Student: The target is a BglB-family transcriptional antiterminator from Gammaproteobacteria. Its site mixes greasy side chains, exposed loop backbone and charged groups. How does a binder cover the greasy parts without stranding the polar ones? We start from an 83-residue minibinder.

Target: MPTHFRVVDKPMDQQTLFAELCQQLLEEGFVDAEFHASVVEREAIVSTMLGDGIALPHSLGLLAKKTVVYTVIAPQGIAWGDETAHLIFLLAISKREYEEAMAIYDIFVTFLRERAMSRLAATRSFDEFKTVAMECVSRF

Starting binder: MKTKEEIIEIFKELLEKAAKSGNRNEFIIYVRKEAFKAFNEGELTKEEYKEILQKGIAEIKKYKGDYKKLAEAVLKKIKEVLK

Co-folded model of the target and the binder:
């Protein structure tokens, strides 16, 4: 959804990003107040960096009222542990939509197998991102 | 509710699938997905979840061998956490 897509073309740190995204999701009714702290707690266990500039932050538990993926593209990069993230997918997973939410991981695997992550990270608008993402999914 | 042996077998299947893909990041996704699922279904303690993530991801990121051996090394770490 375009309201859950952002290009951050300025310096930003992980803490500020989490605060801004989690505050938006809270105001929209996607998550409860505990979500932000849970995302921070989960990140502290071990970085959510996959590698190659891609991060998948998420909460420790099922703390969303509605399942959503918030996509962030950071051309200048955001420090993520000892690495730098350029494509970030914040996952908010609802208990009620749990099985459907697990399919999100299959979409991420599809992006990896189609070698689409660098193309996705290079997009600069929601329409451009959606076009690349839909091409990858439709080939399966 | 799955047993620890059933959970280990699921990890084995996913890790073997990632090895065929040739993508190290796919290993990370599968370890995170299955650990997250098992934890939130009450099949892992929070400590087991943390240890699987920490030790599993560390092994994935440091391992220099081929991907079949990487899958075996990660599975060994998971087995150590669970037994």
């Amino acid at each position: 959804m375009p309201t859950h897509f952002r290009v951050v073309d300025k310096p930003m740190d992980q803490q500020t990003l989490f605060a801004e995204l989690c505050q938006q999701l809270l105001e929209e009714g996607f998550v409860d107040a505990e979500f932000h702290a849970s995302v921070v707690e989960r990140e502290a266990i071990v970085s959510t960096m996959l590698g190659d500039g891609i991060a998948l932050p998420h909460s420790l538990g099922l703390l969303a009222k509605k399942t959503v993926v918030y996509t962030v593209i950071a051309p200048q990069g955001i420090a993520w542990g000892d690495e730098t993230a350029h494509l970030i997918f914040l996952l908010a997973i609802s208990k009620r939509e749990y099985e459907e939410a697990m399919a999100i991981y299959d979409i991420f695997v599809t992006f990896l197998r189609e070698r689409a992550m660098s193309r996705l990270a290079a997009t600069r608008s929601f329409d451009e991102f959606k076009t690349v993402a839909m091409e990858c999914v439709s080939r399966f | 509710m799955k047993t620890k042996e059933e959970i280990i077998e699921i990890f084995k299947e996913l890790l073997e699938k990632a090895a065929k893909s040739g993508n190290r990041n796919e290993f990370i996704i599968y370890v995170r997905k299955e650990a997250f699922k098992a934890f939130n279904e009450g099949e892992l303690t929070k400590e087991e979840y943390k240890e699987i993530l920490q030790k599993g991801i560390a092994e994935i990121k440091k391992y220099k061998g081929d991907y079949k051996k990487l899958a075996e090394a990660v599975l060994k770490k998971i087995k150590e956490v669970l037994k």

Tutor: The binder sets its second and third helices against the site. Each variant is compared with the template, the best design so far. All structures and binding effects here come from prediction, with no laboratory measurement behind them.

Student: In helix 2, the binder's I29 lies against the target's L50, Y105, F108, V109 and L112. Does I29L strengthen binding?

Tutor: No, predicted binding stays about the same. Leucine keeps Y105, F108 and V109, apparently enough of this hydrophobic patch. The template keeps isoleucine.

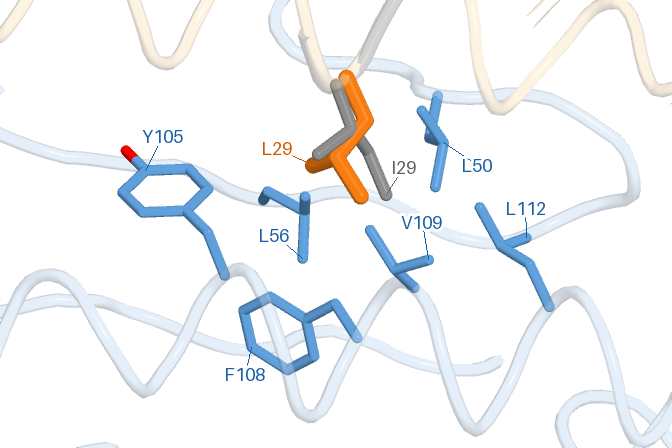
I29L beside the target's L50, Y105, F108, V109 and L112, with the old side chain gray, the new one orange and target residues blue. In every panel, a dashed line is a polar contact in that particular model; the text counts only contacts that most of the models share.

Student: Would K17D, I28L, F39P and E41F together mature affinity? The original residues sit by the target's R113, L50, L60 and Y98, respectively.

Tutor: No, predicted affinity erodes sharply. D17 and F41 find no lasting partner, L28 only grazes L50, and P39 shifts to the target's G61. Proline may disrupt helix 2, but no change is isolated here.

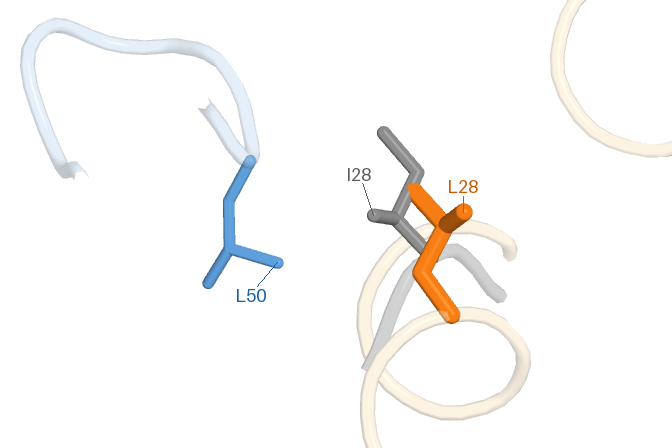
I28L beside the target's L50.

Student: Take N23F, I28L, F36R and K37D. N23, in a loop, brushes the target's L112, I28 touches L50, F36 nestles among H58, L62, I93 and M102, and K37 meets Y98. What is the predicted consequence?

Tutor: Decline, and a large one. F23 reaches the target's R113 and R115, L28 keeps L50, R36 leaves I93 and M102, and D37 nearly loses Y98. Putting charge into a greasy pocket is one suspect.

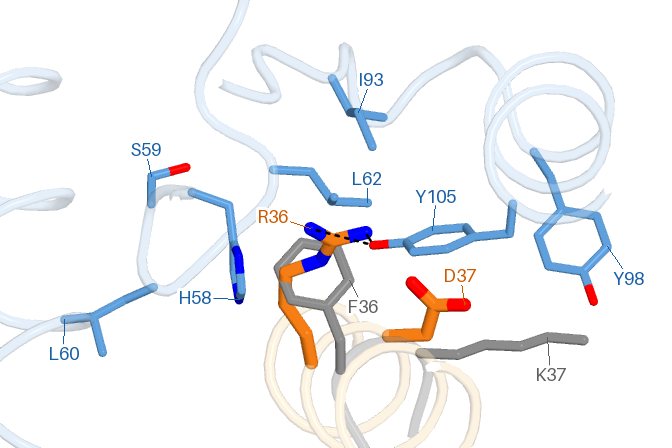
F36R and K37D near the target's H58, L62, I93 and Y98.

Student: In helix 3, K50 rests on the target's I45. Does K50A strengthen binding?

Tutor: No, computed binding is about level. Alanine still touches I45, so the long charged side chain seems dispensable.

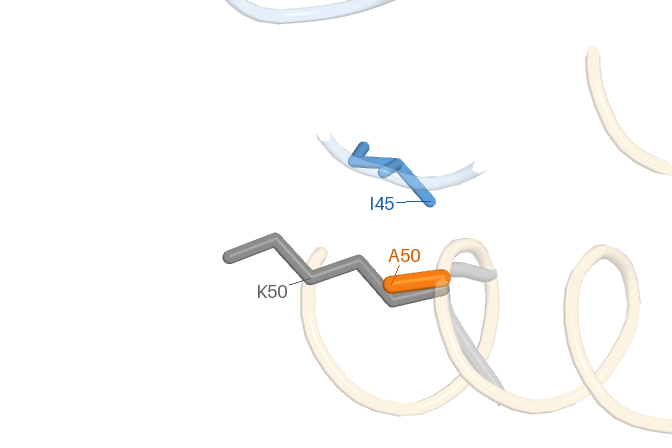
K50A beside the target's I45.

Student: Would F36R alone, replacing the ring in that pocket, mature affinity?

Tutor: No, it erodes predicted affinity. Arginine hydrogen-bonds to the target's S59, G61 and Y105 but gives up L62, I93 and M102. Those bonds probably cannot repay the lost hydrophobic burial.

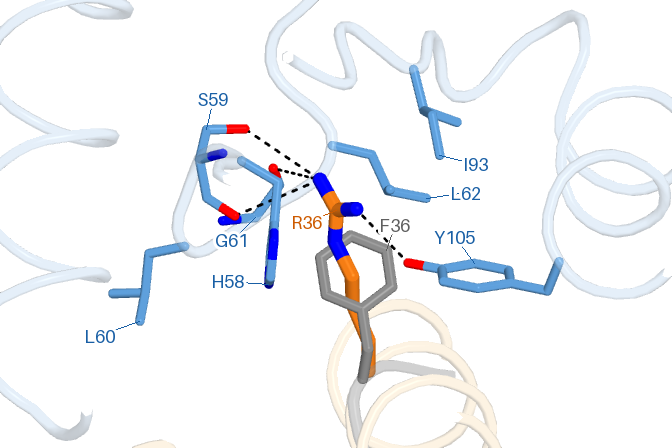
F36R among the target's H58, S59, G61, L62, I93 and Y105.

Student: K17, in helix 1, sits near the target's R113, which is also positive. What is the prediction for K17E?

Tutor: None, meaning no real shift. Glutamate forms a salt bridge with R113, but an exposed ion pair may earn little in water.

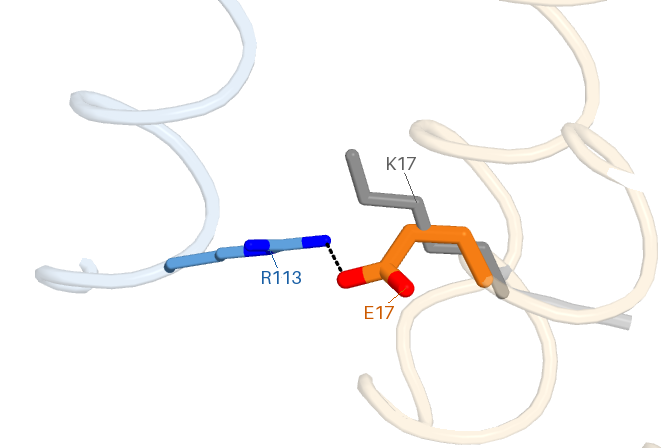
K17E beside the target's R113.

Student: Do E26F, I28Y, Y30D and K37W together strengthen binding? E26 pairs with the target's R113, E26 and Y30 touch V109, I28 touches L50, and K37 meets Y98.

Tutor: No, modelled binding gets weaker. Y28 keeps L50, D30 bonds to Y105, and W37 spreads over L62, Y98, A101 and M102. Losing the salt bridge and the cover over V109 may outweigh that, though the blame cannot be divided.

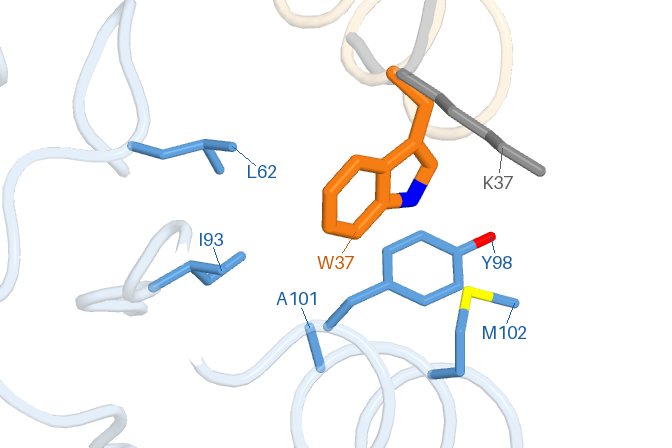
K37W near the target's L62, Y98, A101 and M102.

Student: F39 leans on the target's L60. Would F39M mature affinity?

Tutor: No, predicted affinity stays flat. Methionine hardly reaches L60, which suggests the ring's contact is modest in value.

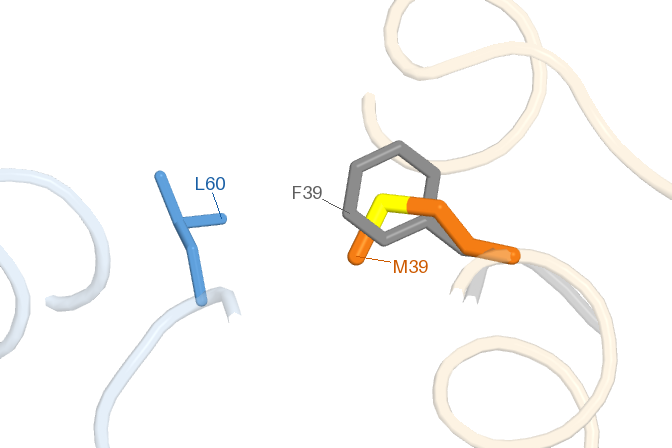
F39M beside the target's L60.

Student: The binder's E41 lies against the target's Y98. What is predicted for E41S?

Tutor: None; binding is about unchanged. Serine makes no persistent contact, so this interaction looks optional.

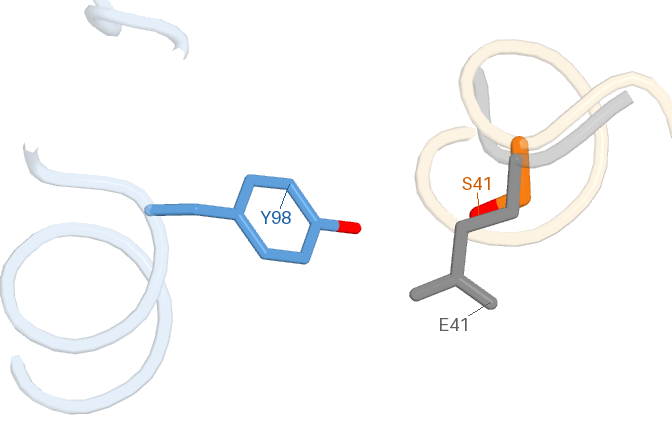
E41S near the target's Y98.

Student: K37 touches the target's Y98 and hydrogen-bonds to it through the binder's backbone. Does K37R strengthen binding?

Tutor: No, the prediction is much the same. The bond goes, but arginine, also long and positive, keeps the packing. The template is still the starting design.

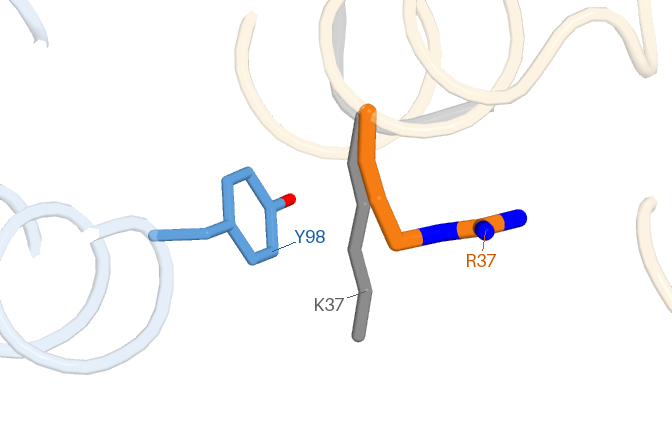
K37R beside the target's Y98.

Student: Back to K50, resting on the target's I45. Would K50F mature affinity?

Tutor: No, computed affinity erodes. Phenylalanine touches both I45 and L60, so the contacts don't explain the loss. Since alanine is tolerated, perhaps a rigid ring is awkward here.

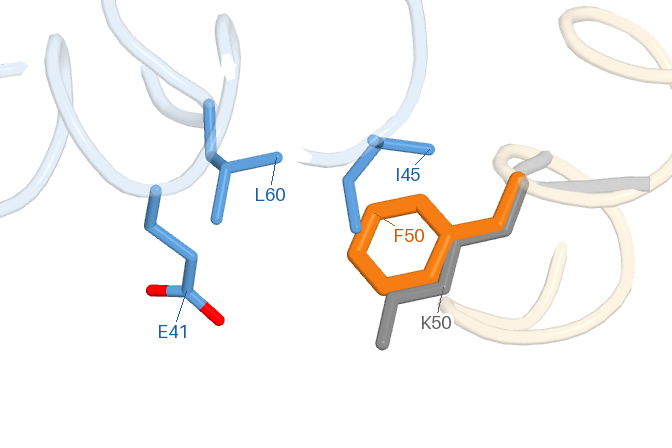
K50F near the target's E41, I45 and L60.

Student: Consider K4R, I29L, F36W and K46Y. K4 is away from the target, I29 and F36 occupy their hydrophobic sites, and K46, in helix 3, pairs with the target's E41. What is the prediction?

Tutor: Improvement, and all four changes enter the template. W36 keeps the pocket, adds Y98, and hydrogen-bonds to the target's backbone at S59 and L60. Y46 bonds to the target's E41 while covering I45 and L60. R4 stays away, and L29 keeps most of its patch. The aromatics plausibly help by combining burial with polar bonding, but neither is tested alone.

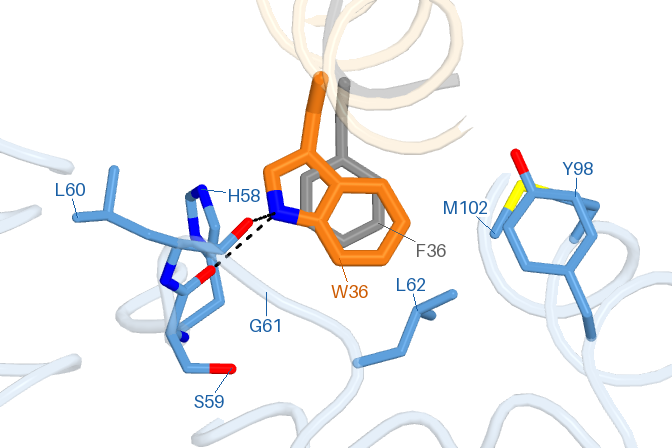
F36W among the target's H58, S59, L60, L62, Y98 and M102.

Student: In this template, Y49 hydrogen-bonds to the target's R42 and lies against I45 and L60. Does Y49R strengthen binding?

Tutor: No, predicted binding gets much weaker. Arginine bonds to the L60 backbone but loses the packing and brings positive charge up to R42. Repulsion probably contributes, and the binder's W36 also loses S59 and Y98.

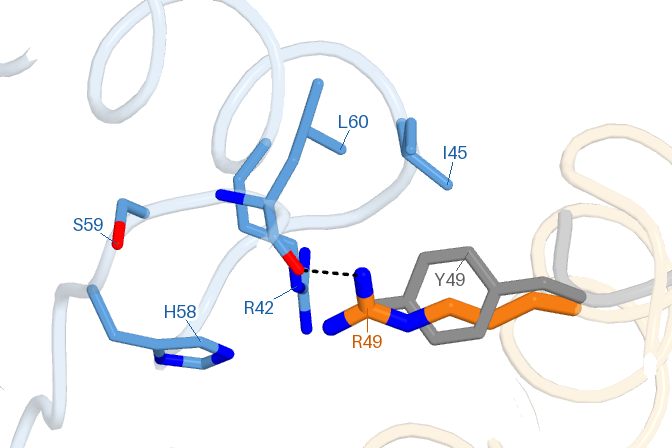
Y49R near the target's R42, I45 and L60.

Student: E26 forms a salt bridge with the target's R113. Would E26D mature affinity?

Tutor: No, modelled affinity erodes severely. The bridge survives, but the binder's N25 loses the target's L50, G51 and D52. The shorter side chain may pull this end of the helix out of position.

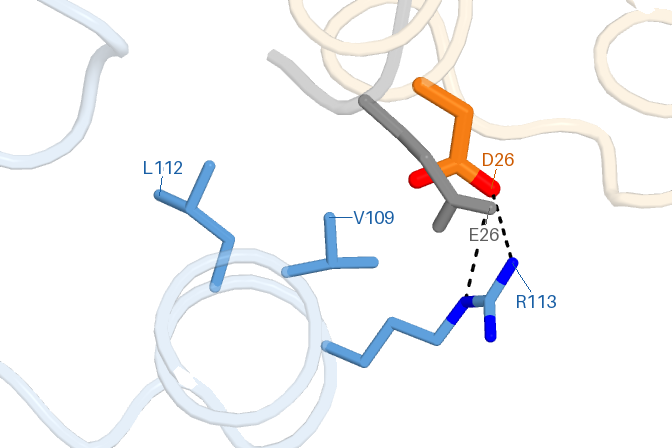
E26D near the target's V109, L112 and R113.

Student: N25, at the start of helix 2, touches the target's L50, G51 and L112 and hydrogen-bonds to D52. What is the prediction for N25P?

Tutor: Improvement, so P25 joins the template. It keeps the packing without the D52 bond, while the binder's R32 moves from T48 and R42 toward L56 and H58. Proline suits a helix's first turn and may stiffen it against this nonpolar patch.

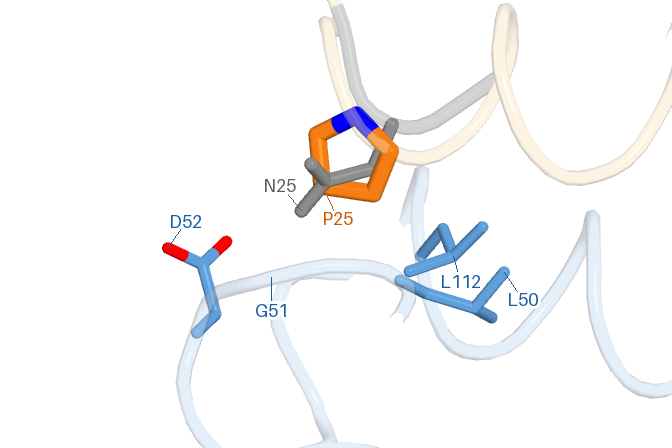
N25P among the target's L50, G51, D52 and L112.

Student: N40 hydrogen-bonds to the backbone of the target's L60 and touches L62. Does N40M strengthen binding?

Tutor: No, expected binding gets weaker. Methionine touches G61 and L62 but cannot supply that bond, probably leaving a backbone group unsatisfied.

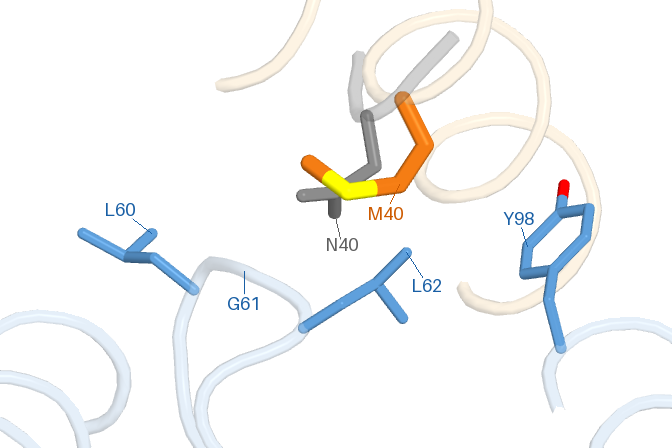
N40M beside the target's L60, G61 and L62.

Student: Would N40S, replacing that same amide with a hydroxyl, mature affinity?

Tutor: No, predicted affinity erodes greatly. Serine keeps L62 but seems too short to bond to L60. Both replacements lose that bond and disturb the binder's W36, suggesting that asparagine supplies the needed polarity and reach.

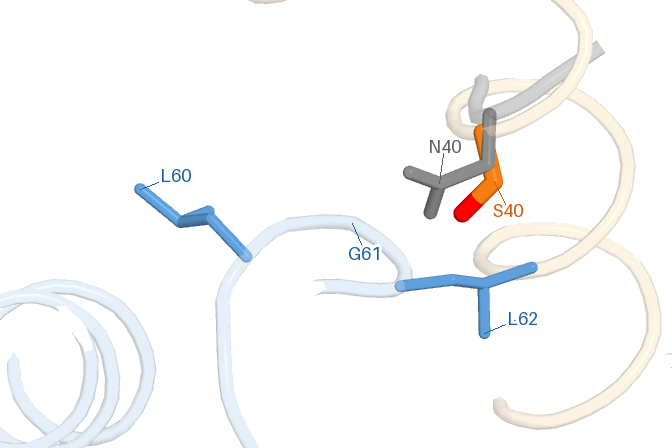
N40S beside the target's L60, G61 and L62.

Student: R32 lies against the target's L56 and H58, hydrogen-bonding to the L56 backbone, H58 and Y105. What is predicted for R32Q?

Tutor: Improvement, and Q32 enters the template. Glutamine exchanges those contacts for a hydrogen bond to the target's R42. Arginine sits near R42 in several earlier models, so a neutral amide may suit this positive neighborhood better.

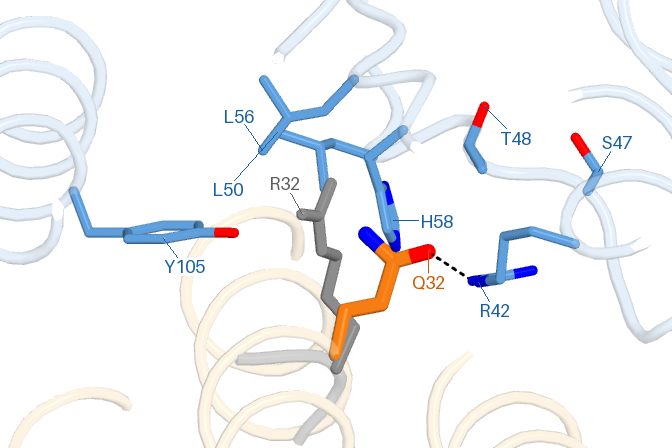
R32Q among the target's R42, L56, H58 and Y105.

Student: The binder's E41 now both touches and hydrogen-bonds to the target's Y98. Does E41F strengthen binding?

Tutor: No, predicted binding stays about the same. Phenylalanine touches L62 and Y98 without the bond. As with serine, the position seems indifferent, and glutamate stays.

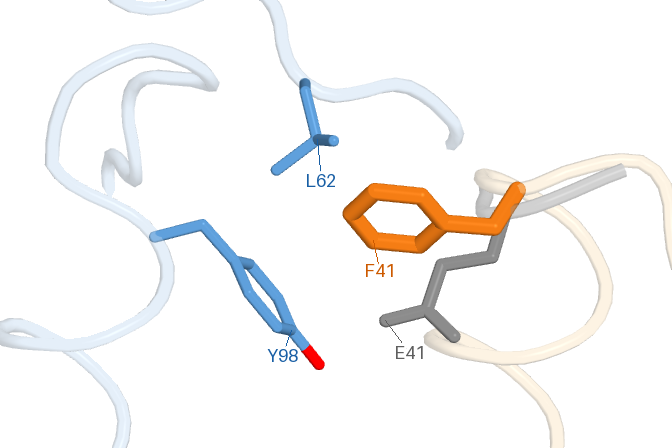
E41F beside the target's L62 and Y98.

Student: Which design comes out best overall?

Tutor: The template carrying K4R, N25P, I29L, R32Q, F36W and K46Y. It is predicted to bind far better than the start, with a confidently modelled interface.

Final binder: MKTREEIIEIFKELLEKAAKSGNRPEFILYVQKEAWKAFNEGELTYEEYKEILQKGIAEIKKYKGDYKKLAEAVLKKIKEVLK

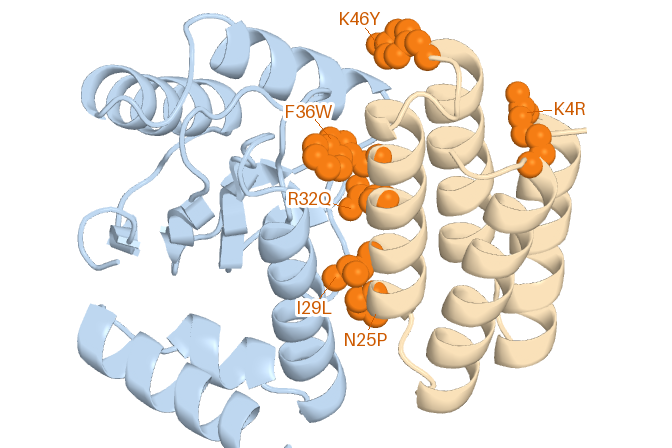
The final complex, with the target pale blue, the binder pale orange and side chains that differ from the start as orange spheres.

Student: So what does this target want from a binder?

Tutor: The predictions favor an aromatic at binder position 36, filling the pocket by the target's H58, L62 and I93, with asparagine at 40 bonding to the neighboring loop backbone. Proline at 25 and leucine or isoleucine at 29 cover the patch around the target's L50, while glutamate at 26 reaches R113. Near the target's R42, they favor neutral hydrogen-bonding side chains: glutamine at 32 and tyrosine at 49. Tyrosine at 46 fits too, though its evidence, like that for tryptophan at 36, comes from a combined variant.

Binder positions 17, 37, 39 and 41 tolerate the single changes tried. The predictions argue against arginine at 36 or 49, shortening the side chain at 26, losing the amide at 40, phenylalanine at 50 and, less certainly, proline deep within helix 2.